# A nanobody against L-rhamnose mutarotase

The target was L-rhamnose mutarotase from Deinococcus, possibly a single domain of it: MQRIASVIRLRPEHRDEYLRLHANPWPEVMATLRRVGVSNYSIFLHGDTLFSYLEFHGNSWEEAQAEIARDPKTREWWTHTDPCQEPVPGARPGEWWSTMTPVFLLE

The starting nanobody, numbered sequentially along its chain, was: QVQLVESGGGLVRTGGSLRLSCAASGSISSADVYKWYRQAPGLQREWIATIFPGGSVFYASSVEGRFTGSRENEETVYLYLNNLEPEDTAVYYCEVFLIDERQPYWGQGTQVTVSS

In silico complex, binder last:
Amino acid sequence: MQRIASVIRLRPEHRDEYLRLHANPWPEVMATLRRVGVSNYSIFLHGDTLFSYLEFHGNSWEEAQAEIARDPKTREWWTHTDPCQEPVPGARPGEWWSTMTPVFLLE
Amino acid sequence: QVQLVESGGGLVRTGGSLRLSCAASGSISSADVYKWYRQAPGLQREWIATIFPGGSVFYASSVEGRFTGSRENEETVYLYLNNLEPEDTAVYYCEVFLIDERQPYWGQGTQVTVSS
């Protein structure tokens, strides 16, 4: 099992839209996440920064991400959410969500 | 590289109507997302409409029922402004967000002025 945490910026003019979307998530998008082995997926907002955490129970996170990206409903979902977001300052080239380094675990 | 040009702004009286156009050049796909914004002097930019792939449109409450967005094709969107009020006076901007690039592109804006 892998613990994956990431950050991205929320564009301030789209805060209400982003929150509304996640208060009413699409069942097919959630089903795809469960099918590929994602659990305990949480998104937190502080200021204009979004923090996500998920646990992945599959063999390859890269293959799971590719499977998620092939789902048409997830791609439609992203047309609503991606325009509300932008990379954090200091994101590496090509990063959307910037992966965080784990620094402590208490099981 | 994408470039956007807004047009169709002008001076109208209260209760009047305008049609704004946004023309994009470059590689635009049917999956890309257009948004309309406006900015009045001294105020922050306000989102007013999103035109999704497939043509559905979501509006800010301040303009819902008076403004109508549409997508003619991949490179051209419109915003129909009806029942205009002096408070609608602003520079109107078009944005296209390229889903595959995850990159927004902006136009220079078109001025709308509503006189009493």

Every structure here, and every gain or loss in binding, was a computational estimate rather than a measurement.

## CDR2 and CDR1 beside the target helices

In the first design, F to R at position 58 made the binder stickier toward the target, as predicted. This CDR2 phenylalanine had rested against target R20. Arginine kept that contact and added packing and a salt bridge with target E17, which probably outweighed having two positive charges close together. This became the parent sequence.

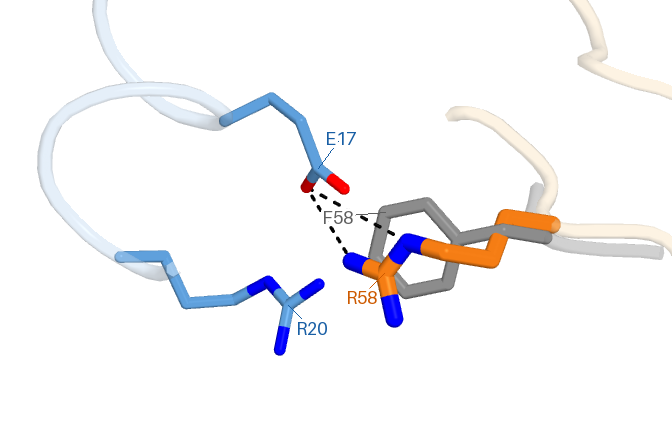
F to R at binder position 58, with the old side chain gray, the new one orange, and target E17 and R20 blue. Throughout, dashed lines are the polar contacts of just the one model drawn; only those that persist from model to model count as bonds in the text.

The computed verdict on A to R at position 31, in CDR1, was reduced binding. Alanine had only grazed target T79, whereas arginine put its charge near target R75. Repulsion may explain the loss, although binder K35 gained a hydrogen bond to target H14.

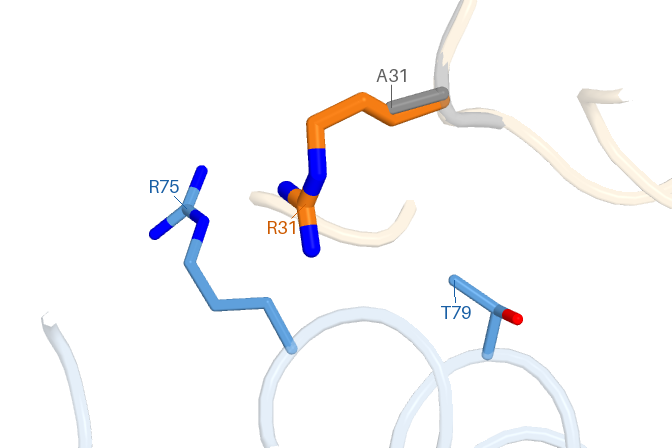
A to R at binder position 31, with target R75 and T79.

## The surface around target P83 and H80

With F to M at position 97, the binder was predicted to fall far short of the parent sequence. The CDR3 ring had lain against target D82, P83 and W96, while the methionine design had no reliable placement. A flexible chain may be a poor replacement for that flat surface.

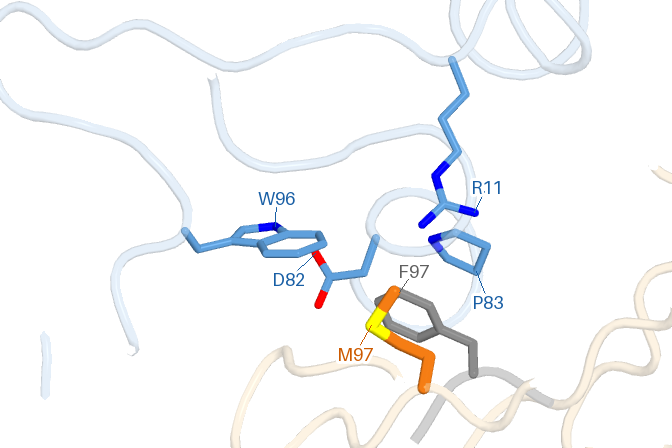
F to M at binder position 97, with target D82, P83 and W96.

Modelling placed V to S at position 33 far below the parent sequence. This CDR1 valine had touched target T79 and P83. Serine offers less nonpolar surface, a plausible cost, but the complex was too uncertain to show it.

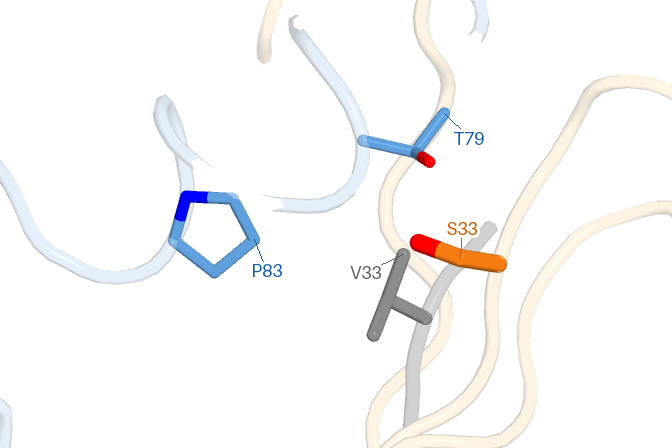
V to S at binder position 33, with target T79 and P83.

F to W at position 97 left the binder much less sticky in the model. Tryptophan still met target D82, P83 and W96, but neighbouring contacts shifted. Binder Y37 lost its packing against target H14, and binder K35 gained hydrogen bonds while nearing the like charge of target R11. The larger ring may have disturbed a close fit.

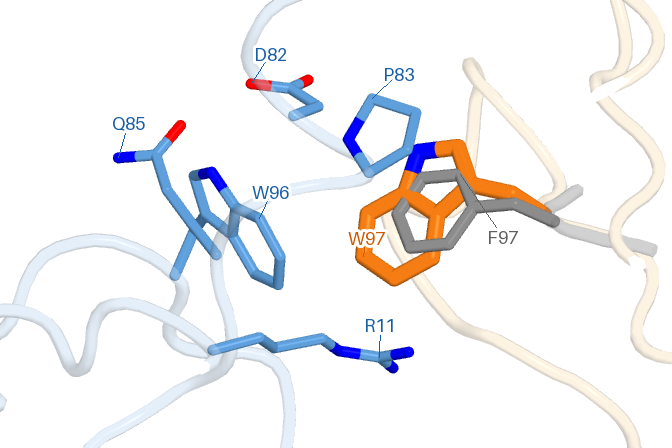
F to W at binder position 97, with target R11, D82, P83 and W96.

For V to L at position 33, the prediction was sharply reduced binding, with no dependable pose. Leucine is nonpolar too, so the contact with target T79 and P83 seemed to need valine's compact shape as well.

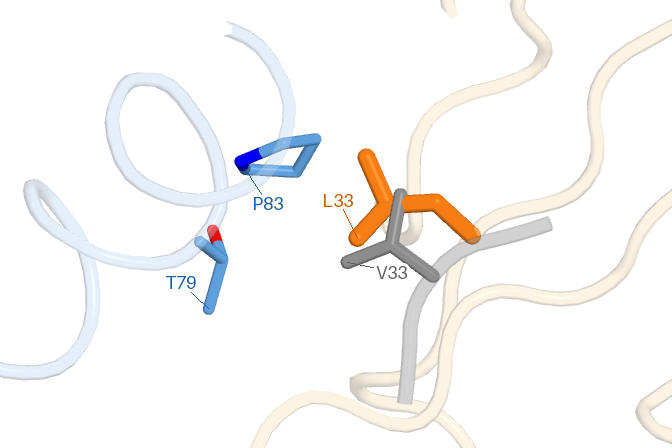
V to L at binder position 33, with target T79 and P83.

Carrying F to L at position 52, in CDR2, the binder was expected to trail the parent sequence badly. Both side chains packed against target H80, and binder K35 gained a hydrogen bond to target H14. These contacts did not explain the drop.

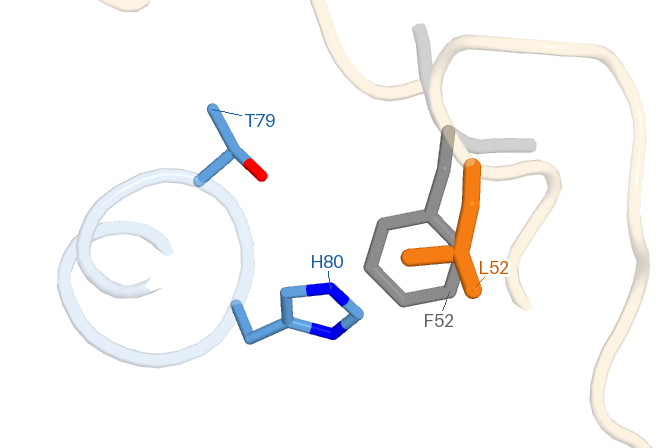
F to L at binder position 52, with target T79 and H80.

## Across the three binding loops

The next design combined K to S at position 35, F to L at 97, I to V at 99 and R to F at 102, and its computed standing was far below the parent sequence. The original residues had contacted target H14, T79, D82, P83 and W96, including a salt bridge from binder R102 to D82. No convincing complex emerged, and no single substitution could be blamed.

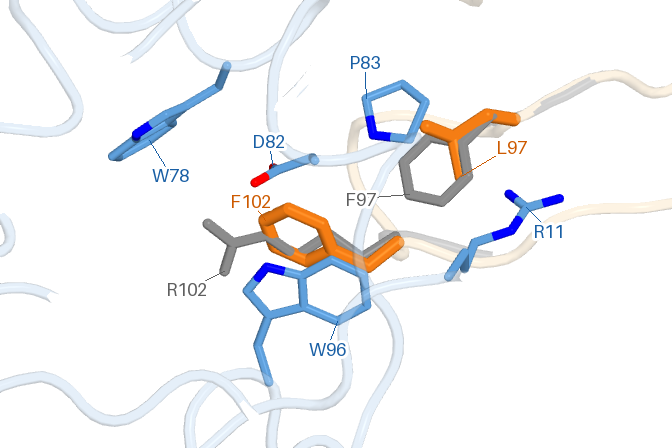
F to L at binder position 97 and R to F at 102, laid onto the earlier pose, with target D82, P83 and W96.

In the model, F to D at position 52 made the binder far less sticky. It exchanged the ring against target H80 for a small, charged group that is costly to bury. That reason remained tentative, since the pose was unresolved.

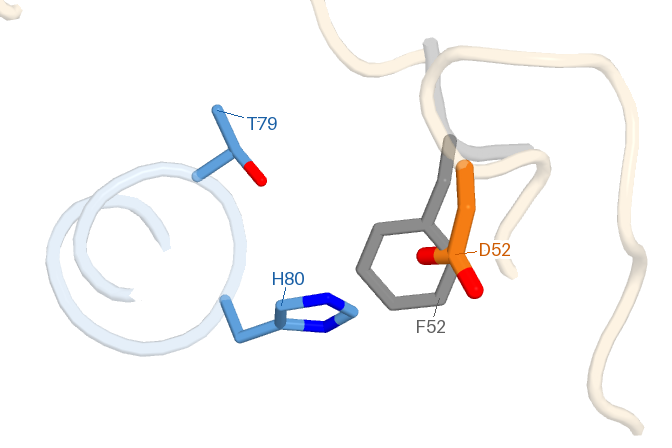
F to D at binder position 52, with target T79 and H80.

For K to L at position 35, R to Y at 58, E to V at 95 and F to L at 97 together, the computed verdict was greatly reduced binding. The design gave up the charges bridging binder R58 to target E17 and binder E95 to target R11, along with the F97 ring. With no trustworthy pose, their separate costs were unknown.

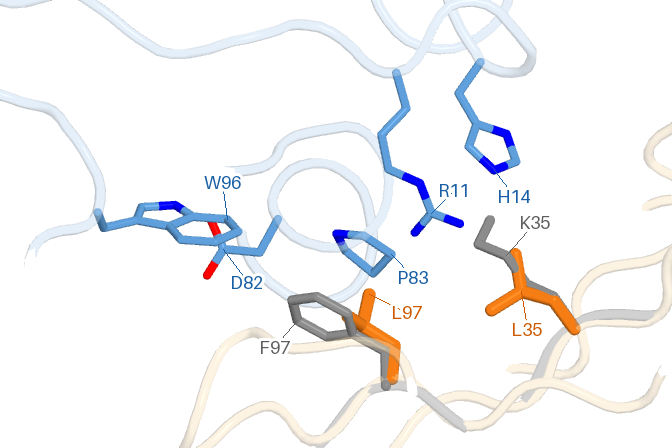
F to L at binder position 97 and K to L at 35, laid onto the earlier pose, with target H14, P83 and W96.

With D to G at position 100, predicted binding fell well short of the parent sequence. The CDR3 aspartate had formed a salt bridge with target R75, while glycine made no lasting contact. Binder K35 again gained hydrogen bonds and approached target R11. Losing the charge pair, and perhaps loosening the loop, could account for the result.

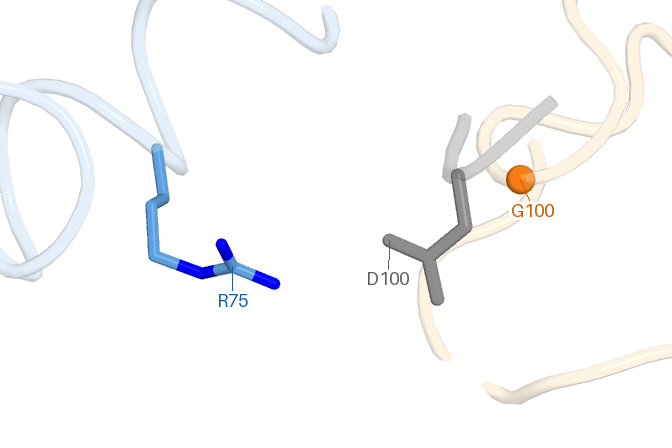
D to G at binder position 100, with target R75.

The calculation put K to N at position 35 far beneath the parent sequence. This CDR1 lysine had lain against target H14. Shorter, neutral asparagine might not preserve that contact, though its placement could not be established.

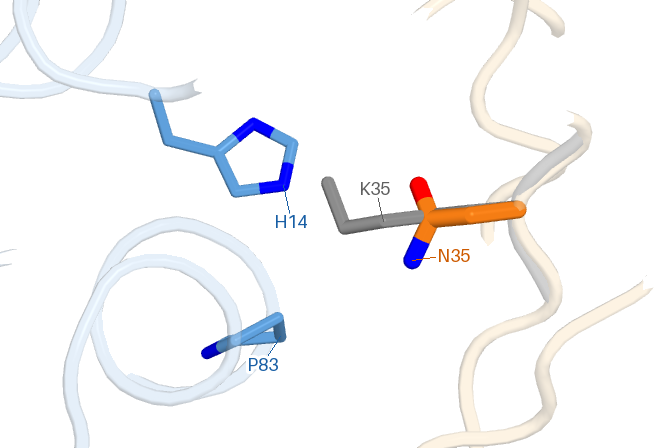
K to N at binder position 35, laid onto the earlier pose, with target H14 and P83.

Together, V to S at position 33, K to R at 35, R to Q at 58 and D to L at 100 rendered the modelled binder much less sticky. Serine only brushed target T79 and P83, glutamine held target E17 by a hydrogen bond instead of a salt bridge, and leucine lost the link to target R75. Binder P53 also lost its packing on T79. New contacts from binder R35 to target P83 and binder I99 to target D82 apparently could not compensate.

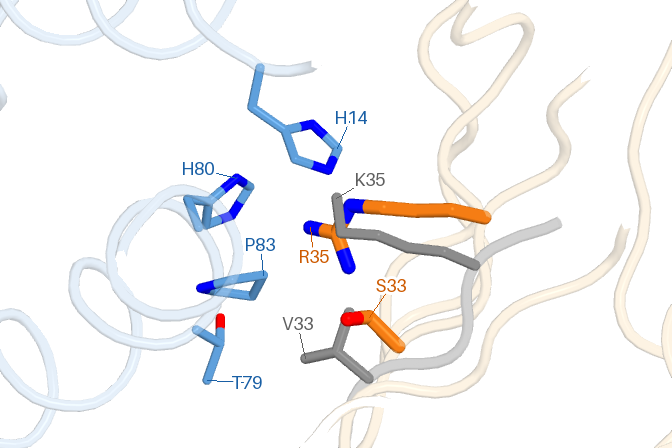
K to R at binder position 35 and V to S at 33, with target H14, T79 and P83.

## Around target T79 and D82

The prediction for P to Y at position 53 was much weaker binding, without a settled pose. Proline had sat against target T79. Tyrosine adds bulk and frees the backbone, and either could have upset CDR2.

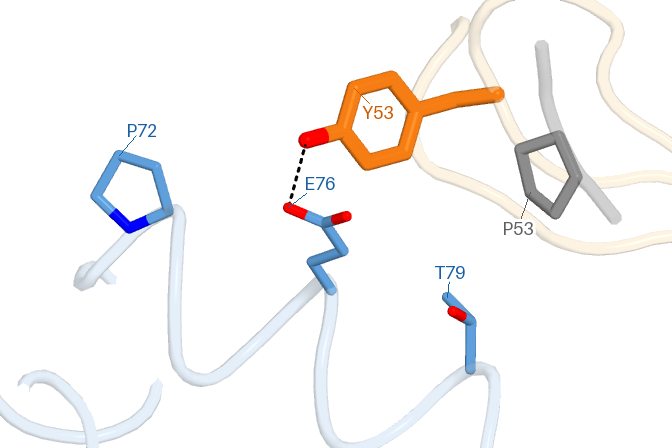
P to Y at binder position 53, with target P72, E76 and T79.

With F to Y at position 97, the binder was expected to lag far behind the parent sequence, and its placement was uncertain. Even an added hydroxyl seemed unwelcome beside target D82, P83 and W96. Taken with methionine and tryptophan, this suggested a site closely matched to phenylalanine.

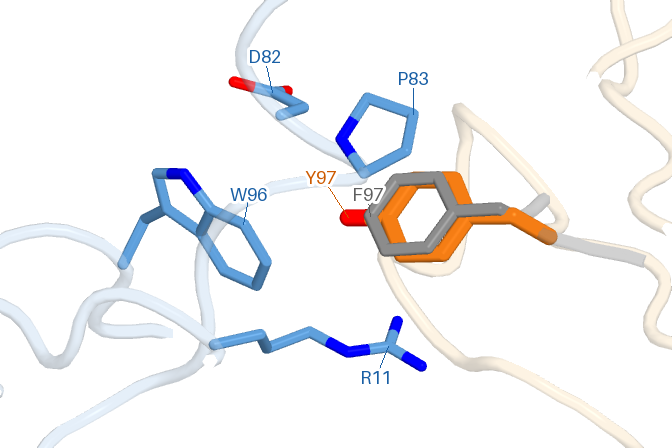
F to Y at binder position 97, with target D82, P83 and W96.

Modelling ranked R to Y at position 102 far under the parent sequence and gave no credible complex. This CDR3 arginine had both paired with target D82 and leaned on target W96. Tyrosine could in principle supply the packing, but not the charge.

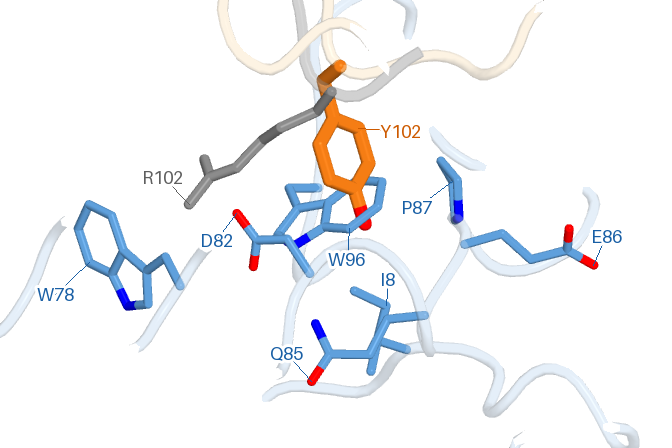
R to Y at binder position 102, laid onto the earlier pose, with target D82 and W96.

I to M at position 99 made the binder stickier in the prediction. Isoleucine had packed only against target T79, while methionine also reached target W78 and D82, and binder F52 now met T79 too. The longer, unbranched CDR3 side chain probably followed the helix surface more closely. This design became the parent sequence, retaining R58.

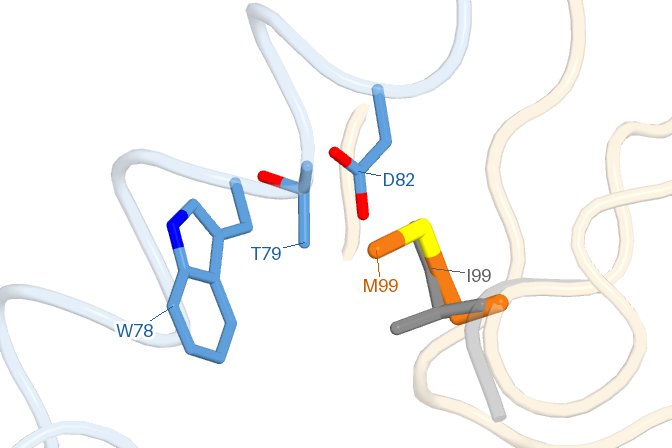
I to M at binder position 99, with target W78, T79 and D82.

## Between target E17 and R75

For A to R at position 31, F to Y at 52, V to T at 57 and Q to R at 103 together, the computed verdict was improved binding. Tyrosine kept the packing on target T79 and H80 and added a hydrogen bond to target E17. Binder R31 still lay near the charge of target R75, but now hydrogen-bonded to its backbone. Positions 57 and 103 made no persistent target contact before or after.

The new hydrogen bonds may have helped, but no substitution could take the credit alone. R31 had been unfavorable in an earlier background, so its effect either depended on context or was outweighed here. All four were carried into the parent sequence.

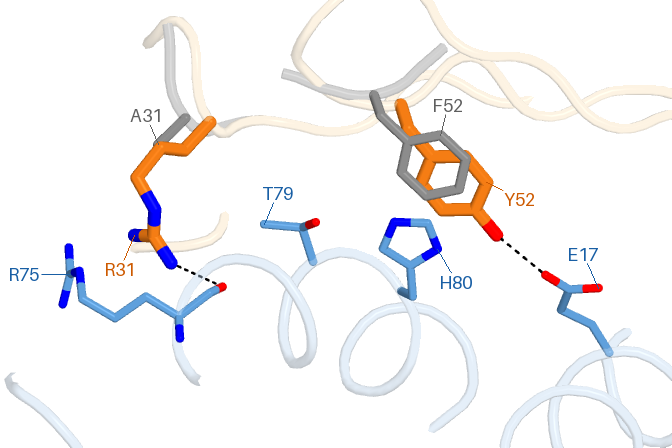
F to Y at binder position 52 and A to R at 31, with target E17, R75, T79 and H80.

With Y to V at position 52, the binder was predicted to underperform the parent sequence. Valine kept contact with target H80 but lost T79 and the hydrogen bond to E17, and binder R31 lost its bond to the target R75 backbone. Alongside leucine and aspartate, this suggested that the position preferred an aromatic ring.

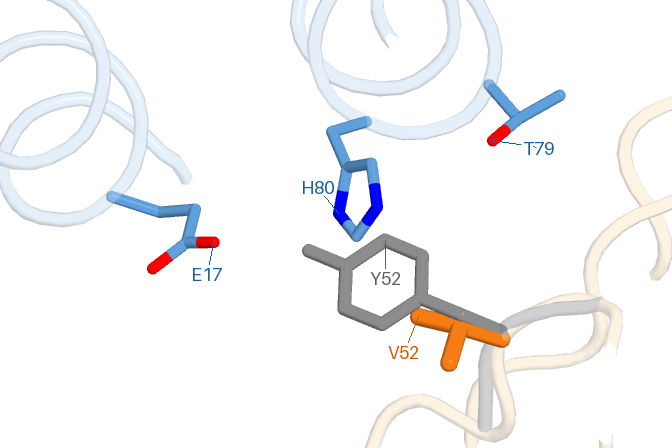
Y to V at binder position 52, with target E17, T79 and H80.

## The whole interface

The best design carried R31, Y52, T57, R58, M99 and R103. Its interface was confidently modelled, and its predicted binding was far better than at the start.

Its sequence was: QVQLVESGGGLVRTGGSLRLSCAASGSISSRDVYKWYRQAPGLQREWIATIYPGGSTRYASSVEGRFTGSRENEETVYLYLNNLEPEDTAVYYCEVFLMDERRPYWGQGTQVTVSS

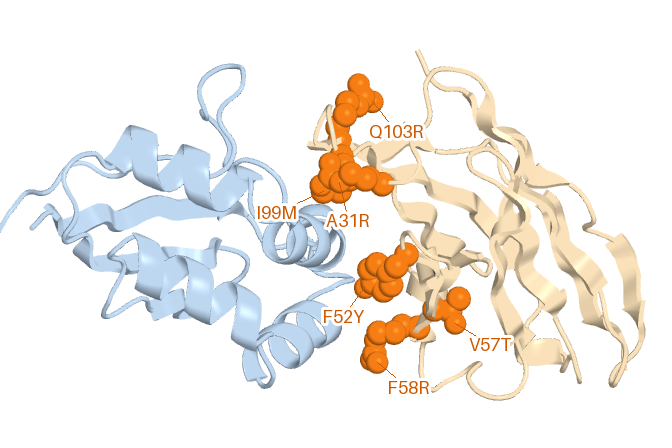
The final complex, with the target pale blue, the binder pale orange, and side chains that differ from the start as orange spheres.

The predictions favored closely fitted packing along target W78 to P83: compact valine at binder position 33, proline at 53, phenylalanine at 97 and long, flexible methionine at 99. Position 52 favored an aromatic ring against target H80, with tyrosine also reaching E17. Binder K35 and the framework residues Y37 and W47 covered target H14, although the latter two were never varied.

Around that packing, the predictions favored complementary charges: binder R58 with target E17, binder R102 with target D82, and binder E95 with target R11, the last changed only in combination. Binder D100 also seemed worth keeping, though its bridge to target R75 was not among the final contacts. They disfavored removing these charges, shortening K35, dropping the ring at 52, or reshaping positions 33, 53 and 97, where even conservative substitutions at 33 and 97 carried large predicted costs.